Q: What surface does the binder cover on the target, a GAD-like domain-containing protein from Actinomyces?

Target: MRMSKEEWHQGWLHATPEWVDANMDDLVEEGYAPMGVGHPVTQEHVGYFGGVLPASVLHLWRRFGFEGFGQGRWWFTDPFRWAPVVDAWLEGTPVPFPSQRWWCLARNATGDMELWGEVSGPALTVDPVMGWVRPHAGRAARMSDPVMRERLGATTLASPRRRTWTTTTRVCWWPTGPSSTWGCWGLTRSTG

Starting binder: MREYKRELINIFLEYDAEEDKLKDEHLAKEGSIKSKAYKEARDELIRKYSERLREFMEEWRRRQ

Modelled complex:
């Protein structure tokens, strides 16, 4: 059922479950149909993450589980299963936030990951094609606002990460090393 | 490698700060960040930082 403009605004002001659902309904209508292959959220997830993640994230987990969308273009990621991947990416990375656990909540088809820090919220993304860990200090700063935290929980799941560099021609990345054989790796446009 | 990652992180922190400033300016002027003007300015900011990242990676390569 579609929300009126006023209902949307009121839902946004308070980050209501109806507004959270509407964001995902919009995404589904844009061609990100659920694939029907996700596994359900468990009591272990609810028990651990109920005090860690915003209620908006848990709400969407209950509705969809750890589902794939748009024929694999976007995934709600089970943070327990992906913890070793996150740990590997963050090992040796001078993350510019206080020490904390980081959890992958979502990923796209090229493996870009949205990470949620237990203190800093959705303040890290991983770009595996370039080998980058990107901080988002502005997002971290908004975690002290409970409504903004809920909004960011919802949009982390409902707003698929599109590669910024994929809207341009090419990004060259040079392997590190002393050799003159370094070259330009063409990054082809990912499908959107 | 720790130094490489730290300098890279700092470049992205600068980008994040500039992107936030750009959003705030357009919200103040236009009440939204959905305009063509905002999107063009953000794309220019991305091009600026793409070049800076390229230069950084070239400089780092020369240190090796």
């Amino acid at each position: 059922m579609r929300m009126s403009k006023e209902e949307w605004h009121q839902g946004w002001l308070h980050a209501t479950p109806e507004w959270v659902d509407a964001n995902m309904d919009d995404l589904v209508e844009e061609g990100y149909a659920p694939m029907g292959v996700g596994h359900p959220v468990t009591q272990e997830h609810v028990g651990y993450f109920g005090g860690v993640l915003p209620a908006s994230v848990l709400h969407l987990w209950r509705r969809f589980g750890f589902e794939g969308f748009g024929q694999g273009r976007w995934w709600f990621t089970d943070p327990f299963r992906w913890a070793p991947v996150v740990d590997a990416w963050l090992e040796g990375t001078p993350v510019p936030f206080p020490s904390q656990r980081w959890w992958c909540l979502a990923r796209n088809a090229t493996g870009d990951m949205e990470l949620w820090g237990e203190v800093s919220g959705p303040a890290l993304t991983v770009d595996p094609v370039m080998g980058w860990v990107r901080p988002h200090a502005g997002r971290a700063a908004r975690m002290s606002d409970p409504v903004m935290r809920e909004r960011l929980g919802a949009t982390t799941l409902a707003s698929p990460r599109r590669r910024t560099w994929t809207t341009t021609t090419r990004v060259c990345w040079w392997p590190t090393g002393p050799s003159s054989t370094w070259g330009c790796w063409g990054l082809t446009r990912s499908t959107g | 490698m720790r130094e490489y990652k730290r300098e890279l992180i700092n470049i992205f922190l600068e980008y994040d700060a500039e992107e936030d400033k750009l959003k705030d300016e357009h919200l103040a002027k236009e009440g939204s960040i959905k305009s063509k003007a905002y999107k063009e300015a953000r794309d220019e900011l991305i091009r600026k930082y793409s070049e800076r990242l390229r230069e950084f990676m070239e400089e780092w390569r020369r240190r090796q």

A: It covers a strand bearing W132, R134 and P135, loops carrying P94, P96 and W165, and a helical stretch from A137 to R142. The binder has two helices and 64 residues, so any higher number belongs to the target. All structures and outcomes here are computed, and none has been tested experimentally.

Q: Call the best design so far the template. Is D20E/S50E/R54D predicted to bind worse than the starting one?

A: No, better, and it becomes the template. On the first helix, E20 keeps the salt bridge to R142 and adds packing on G138. On the second, E50 packs on W165, which serine only grazed, and hydrogen-bonds to the T166 backbone. D54 rests on T167, where arginine had no steady partner. Longer reach may help at 20 and 50, but no substitution is isolated.

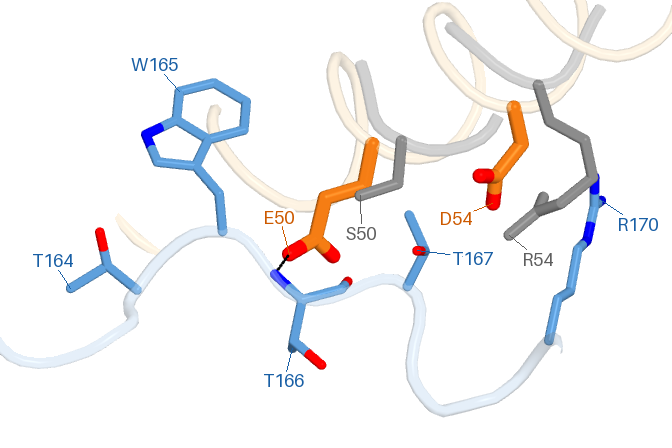
S50E and R54D near target W165, T166 and T167, with old side chains gray, new ones orange and target residues blue. The close-ups each come from a single predicted structure, whose polar contacts are dashed; only those that persist from model to model count as bonds in the text.

Q: Is the predicted binding of R6K/D16R/M57R stronger or weaker?

A: Much weaker, with no reliable pose. R6 only brushes P94, but M57 packs on W132, and D16 lies against H136 and A137 while hydrogen-bonding to the backbone of A137 and G138. Arginine cannot accept hydrogen bonds from backbone NH groups as aspartate can, which may contribute.

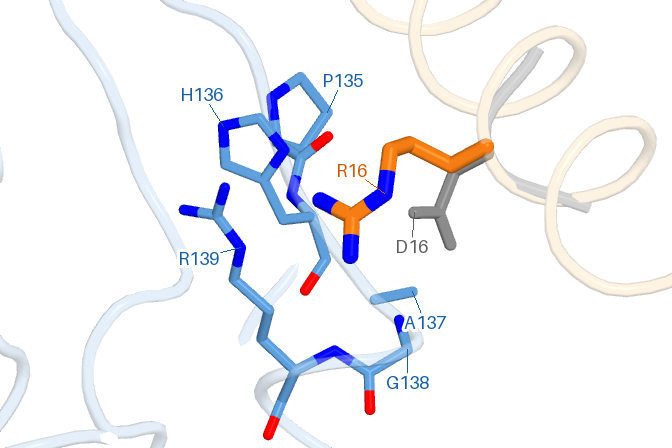
D16R overlaid on the template's pose, near target H136, A137 and G138.

Q: Does the modelling make Y15K/D16G/Q64K favourable or unfavourable?

A: Strongly unfavourable; the binder finds no convincing placement. Glycine removes the side chain that holds the A137 and G138 backbone, and lysine replaces a ring packed on W165. Either could matter more than the change at the tip, where Q64 has no lasting contact.

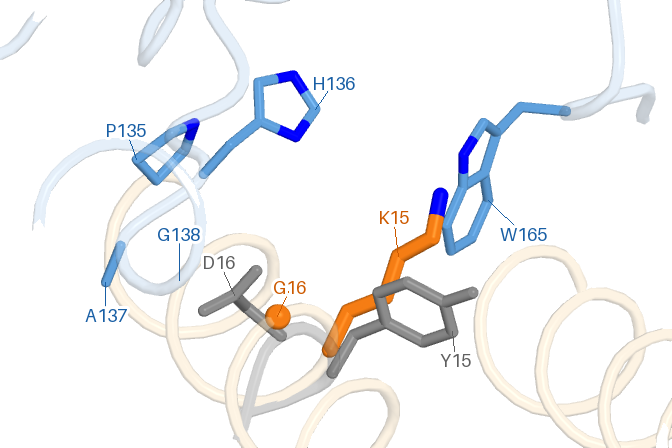
D16G and Y15K overlaid on the template's pose, near target A137, G138 and W165.

Q: Does R2A/K5Q show enhanced predicted affinity?

A: No, diminished. Position 2 skims G92 and P94 either way, while Q5 keeps the P94 packing and adds a hydrogen bond to the G131 backbone. These contacts do not account for the decline.

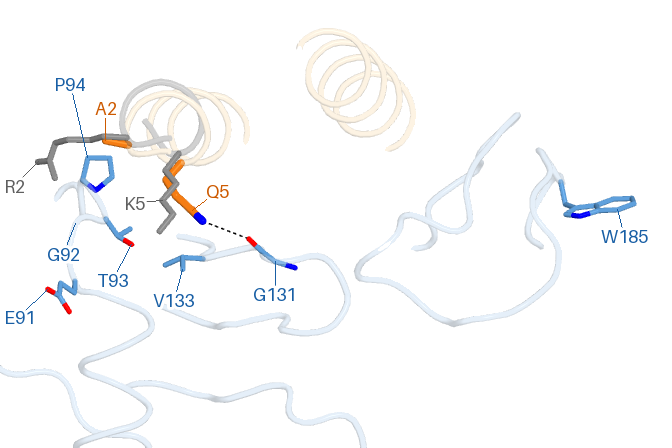
K5Q and R2A near target G92, P94 and G131.

Q: Is Y4F/E20Y/R61K expected to bind worse than the template?

A: Yes, worse. The pose shifts: the ring at 4 moves from W174 to W173, and position 61 leaves P175 to brush T169. Y20 packs on G138, R139 and R142 but cannot form the salt bridge, and D16 loses its packing on A137. The missing charge pair is one plausible cause.

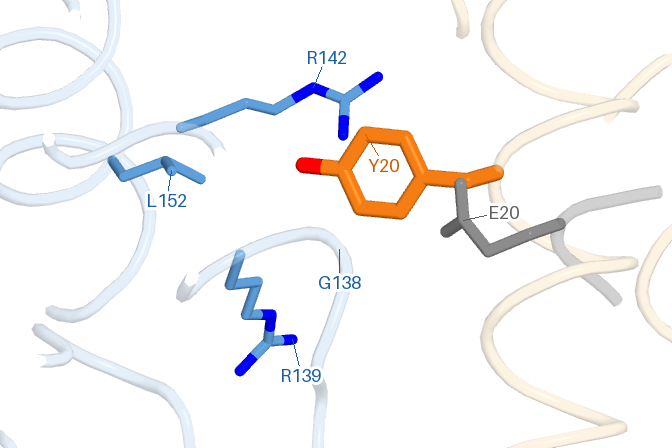
E20Y near target G138, R139 and R142.

Q: Stronger or weaker for K5Q/Y38F, as modelled?

A: Neither; about equal, so the template stays. Glutamine packs on P94 as lysine does, and position 38, on the second helix, has no steady target contact with either ring.

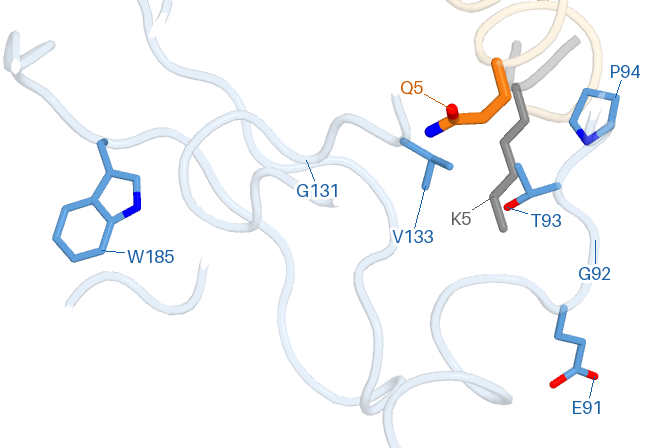
K5Q near target T93, P94 and G131.

Q: Is Y4W/I9W/L13I favourable or unfavourable in the predictions?

A: Very unfavourable, leaving no trustworthy pose. In the template, Y4 packs on W174, I9 fits among P94, P96 and P135, and L13 covers the latter two. Bulky tryptophan or differently branched isoleucine may spoil that fit against rigid prolines.

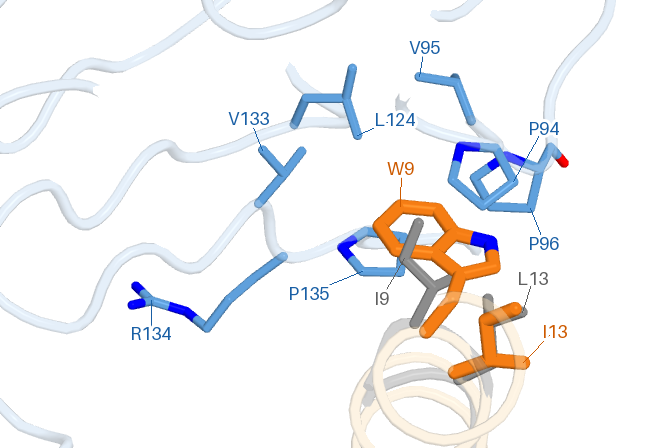
I9W and L13I overlaid on the template's pose, near target P94, P96 and P135.

Q: Is computed affinity enhanced by E20D/E50D?

A: No, greatly diminished. D20 keeps the R142 salt bridge but loses G138, and D16 slips off A137. Yet D50 retains W165 and adds hydrogen bonds to T166 and T167, so the contacts explain the size of the drop poorly. The longer glutamates may let the helices sit more comfortably.

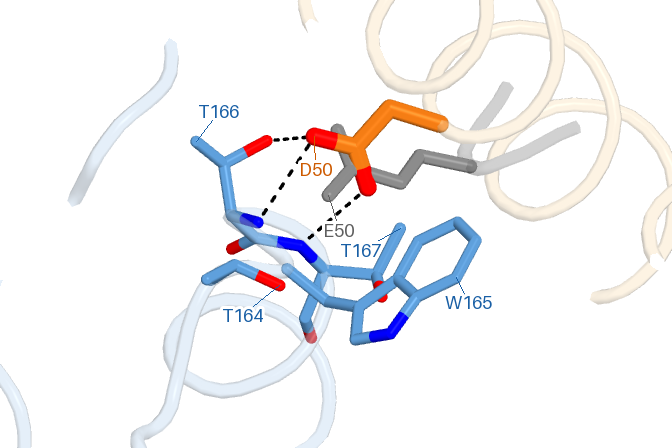
E50D near target W165, T166 and T167.

Q: Does M1V/D16V/M57W come out worse in the modelling?

A: Yes, far worse, without a dependable pose. M1 has no steady contact to lose. Valine cannot make the side-chain hydrogen bonds of D16, and tryptophan may crowd W132 where flexible M57 fits.

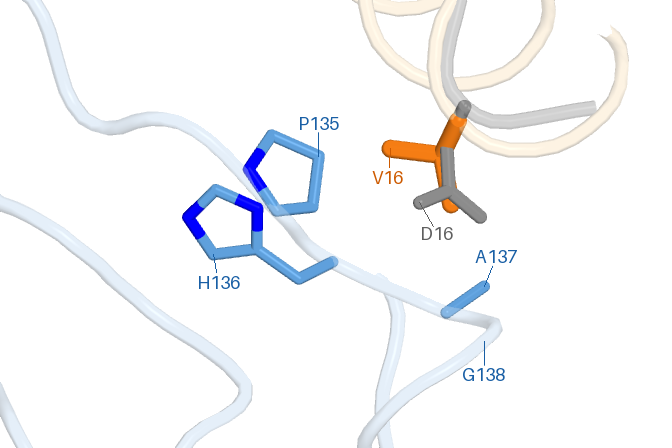
D16V overlaid on the template's pose, near target H136, A137 and G138.

Q: Should F12M/I46V/Q64K bind more strongly or more weakly, by prediction?

A: Far more weakly, and its position is unresolved. F12 sits centrally, against W132, R134, P135 and W165, and I46 also touches W165. Losing the flat ring and trimming the isoleucine plausibly loosens this hydrophobic core.

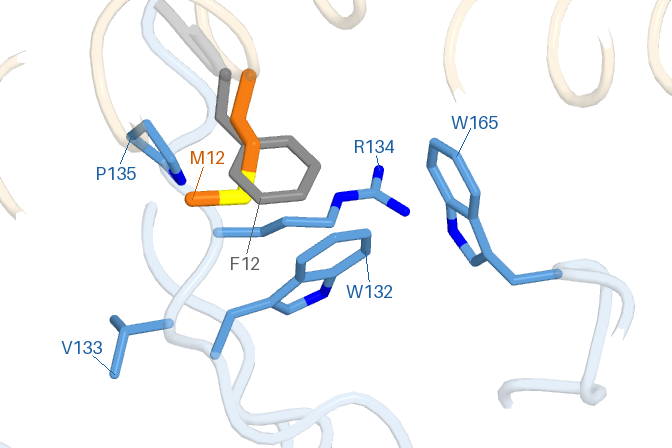
F12M near target W132, R134, P135 and W165.

Q: Is K5Q/L8T computed to be favourable or unfavourable?

A: Highly favourable, and it becomes the template. Q5 trades packing on P94 for a hydrogen bond to T93, while T8 still packs on W132. The pose shifts, bringing R2 onto G92 and Y4 onto G131, with a hydrogen bond from Y4 to the M130 backbone. K5Q brought no gain in its earlier pairings, so the smaller threonine may be what lets the helix settle, although L8T never appears alone.

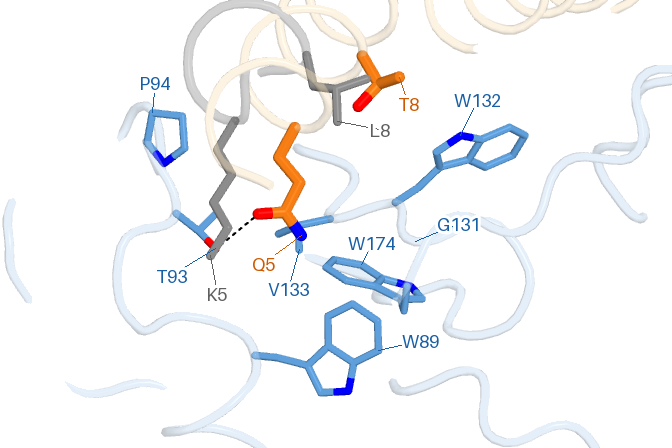
K5Q and L8T near target T93, P94 and W132.

Q: Does R2A/Q5N enhance predicted affinity over this template?

A: No, it is comparable, and the template stays. Alanine gives up the packing and backbone hydrogen bond that R2 makes at G92. N5 packs on T93 and moves its hydrogen bond to the G131 backbone. This edge of the interface seems able to accept alternative arrangements.

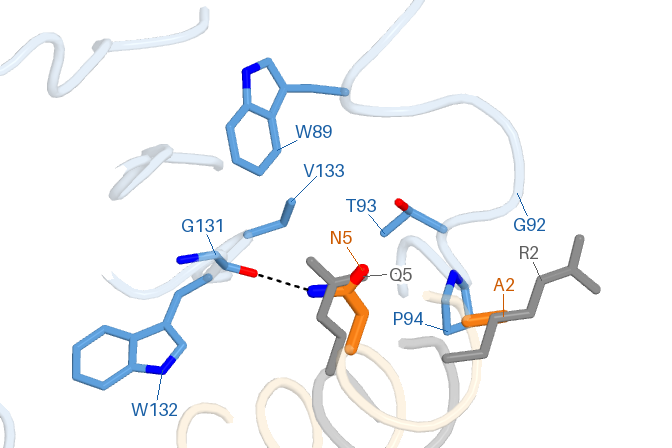
Q5N and R2A near target G92, T93 and G131.

Q: Is M1Y/Y15F predicted to be the worse binder?

A: Yes, worse. Y1 merely grazes W89 and G131, and F15 keeps the packing on W165. The losses lie elsewhere: R2 on G92, Y4 on G131 and I46 on R163. Either the added terminal ring or the missing hydroxyl might disturb the seating.

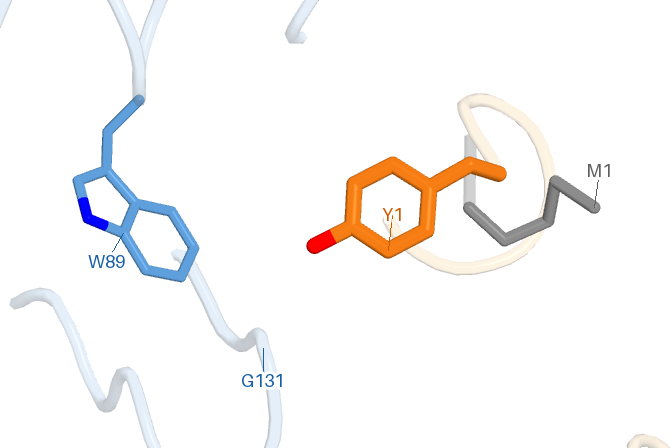
M1Y near target W89 and G131.

Q: For Y15Q/D54L/M57R, is modelled binding stronger or weaker?

A: Weaker. In the template, D54 hydrogen-bonds to the side chains and backbone of T168 and T169; leucine cannot, and only brushes M130. R57 keeps M130 but loses the hold of methionine on W132, T167 and T169, while Q15 leaves W165. The pose shifts, parting F12 from W165 and both D43 and I46 from R163.

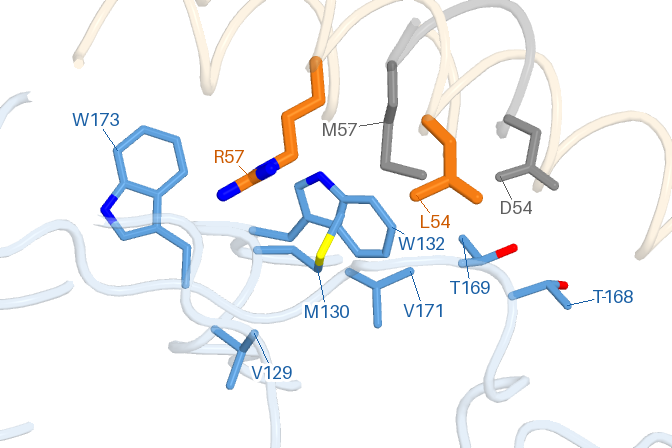
M57R and D54L near target M130, W132, T168 and T169.

Q: Favourable or unfavourable for M1I/E50A, as predicted?

A: Unfavourable. I1 gains packing on W173 and A50 rests on W165, but the hydrogen bond from E50 to the T166 backbone disappears. So do the D43 salt bridge and I46 packing at R163, suggesting that glutamate helps hold the second helix along this loop.

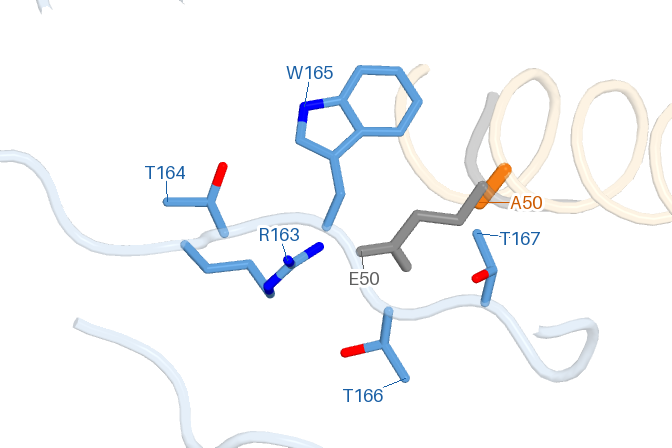
E50A near target R163, W165 and T166.

Q: Is expected affinity enhanced with D54F/E58I?

A: No, diminished. F54 packs on R170 in place of the hydrogen bonds to T168 and T169, and position 58 swaps a glancing touch on T169 for one on W173. The R163 contacts go again, although K23 also leaves the like-charged R142. As with leucine, a nonpolar residue at 54 seems a poor match for these threonines.

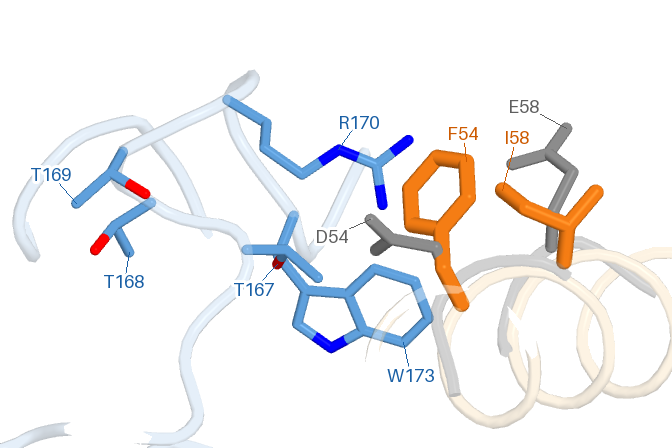
D54F and E58I near target T168, T169, R170 and W173.

Q: Is F12V/D16K/Y49F modelled as binding worse?

A: Yes, much worse, with no credible pose. Valine is probably too small to replace the central ring, and lysine cannot accept hydrogen bonds as D16 does. F49 removes the hydroxyl from a ring that packs on W165. The blame cannot be divided among them.

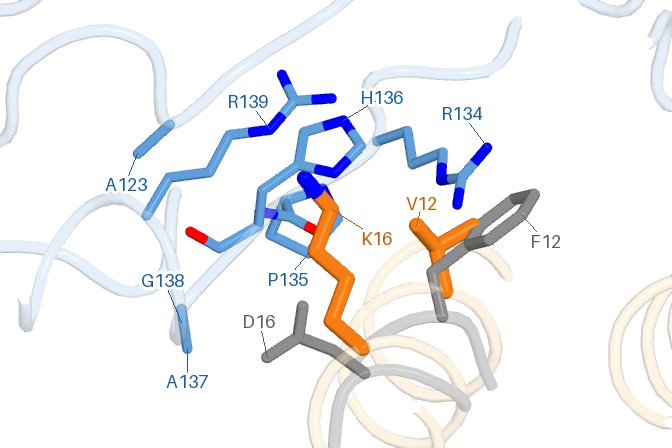
F12V and D16K overlaid on the template's pose, near target R134, P135, A137 and G138.

Q: Stronger or weaker predicted binding for F12I/M57I?

A: Much weaker, again lacking a reliable pose. F12 and M57 both pack on W132, and M57 also reaches M130, T167 and T169. Isoleucine is hydrophobic too, so shape is the likely problem: it offers neither a broad ring nor a long, flexible chain.

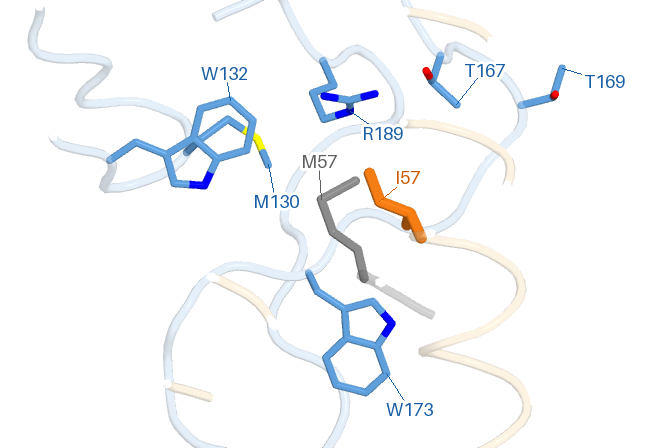
M57I near target M130, W132, T167 and T169.

Q: Which design is best overall?

A: The template from the K5Q/L8T step, which also carries D20E/S50E/R54D. Its interface is confidently modelled, and its predicted binding is far better than that of the starting design.

Final binder: MREYQRETINIFLEYDAEEEKLKDEHLAKEGSIKSKAYKEARDELIRKYEERLDEFMEEWRRRQ

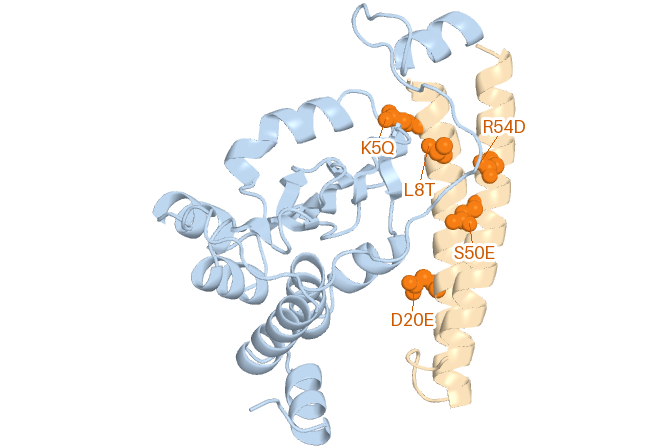
The final complex, with the target pale blue, the binder pale orange and side chains that differ from the start as orange spheres.

Q: What does this target want from a binder?

A: The predictions favour a well-fitted hydrophobic core: phenylalanine at 12, I9 and L13 on the target's prolines, L53 and M57 on W132, and Y15, I46 and Y49 on W165. Around it they favour acidic side chains, with D16 at the A137 and G138 backbone, E20 and D43 paired with R142 and R163, and E50 and D54 along the threonine loop. Near the binder's N-terminus, they favour small T8 together with an amide at 5, allowing Y4 to lie against the target's strand.

They disfavour replacing F12, D16 or M57, adding bulk at 9, shortening the glutamates at 20 and 50 together, and putting nonpolar residues at 50 or 54. Every step combines substitutions, so each preference for a single position remains an inference.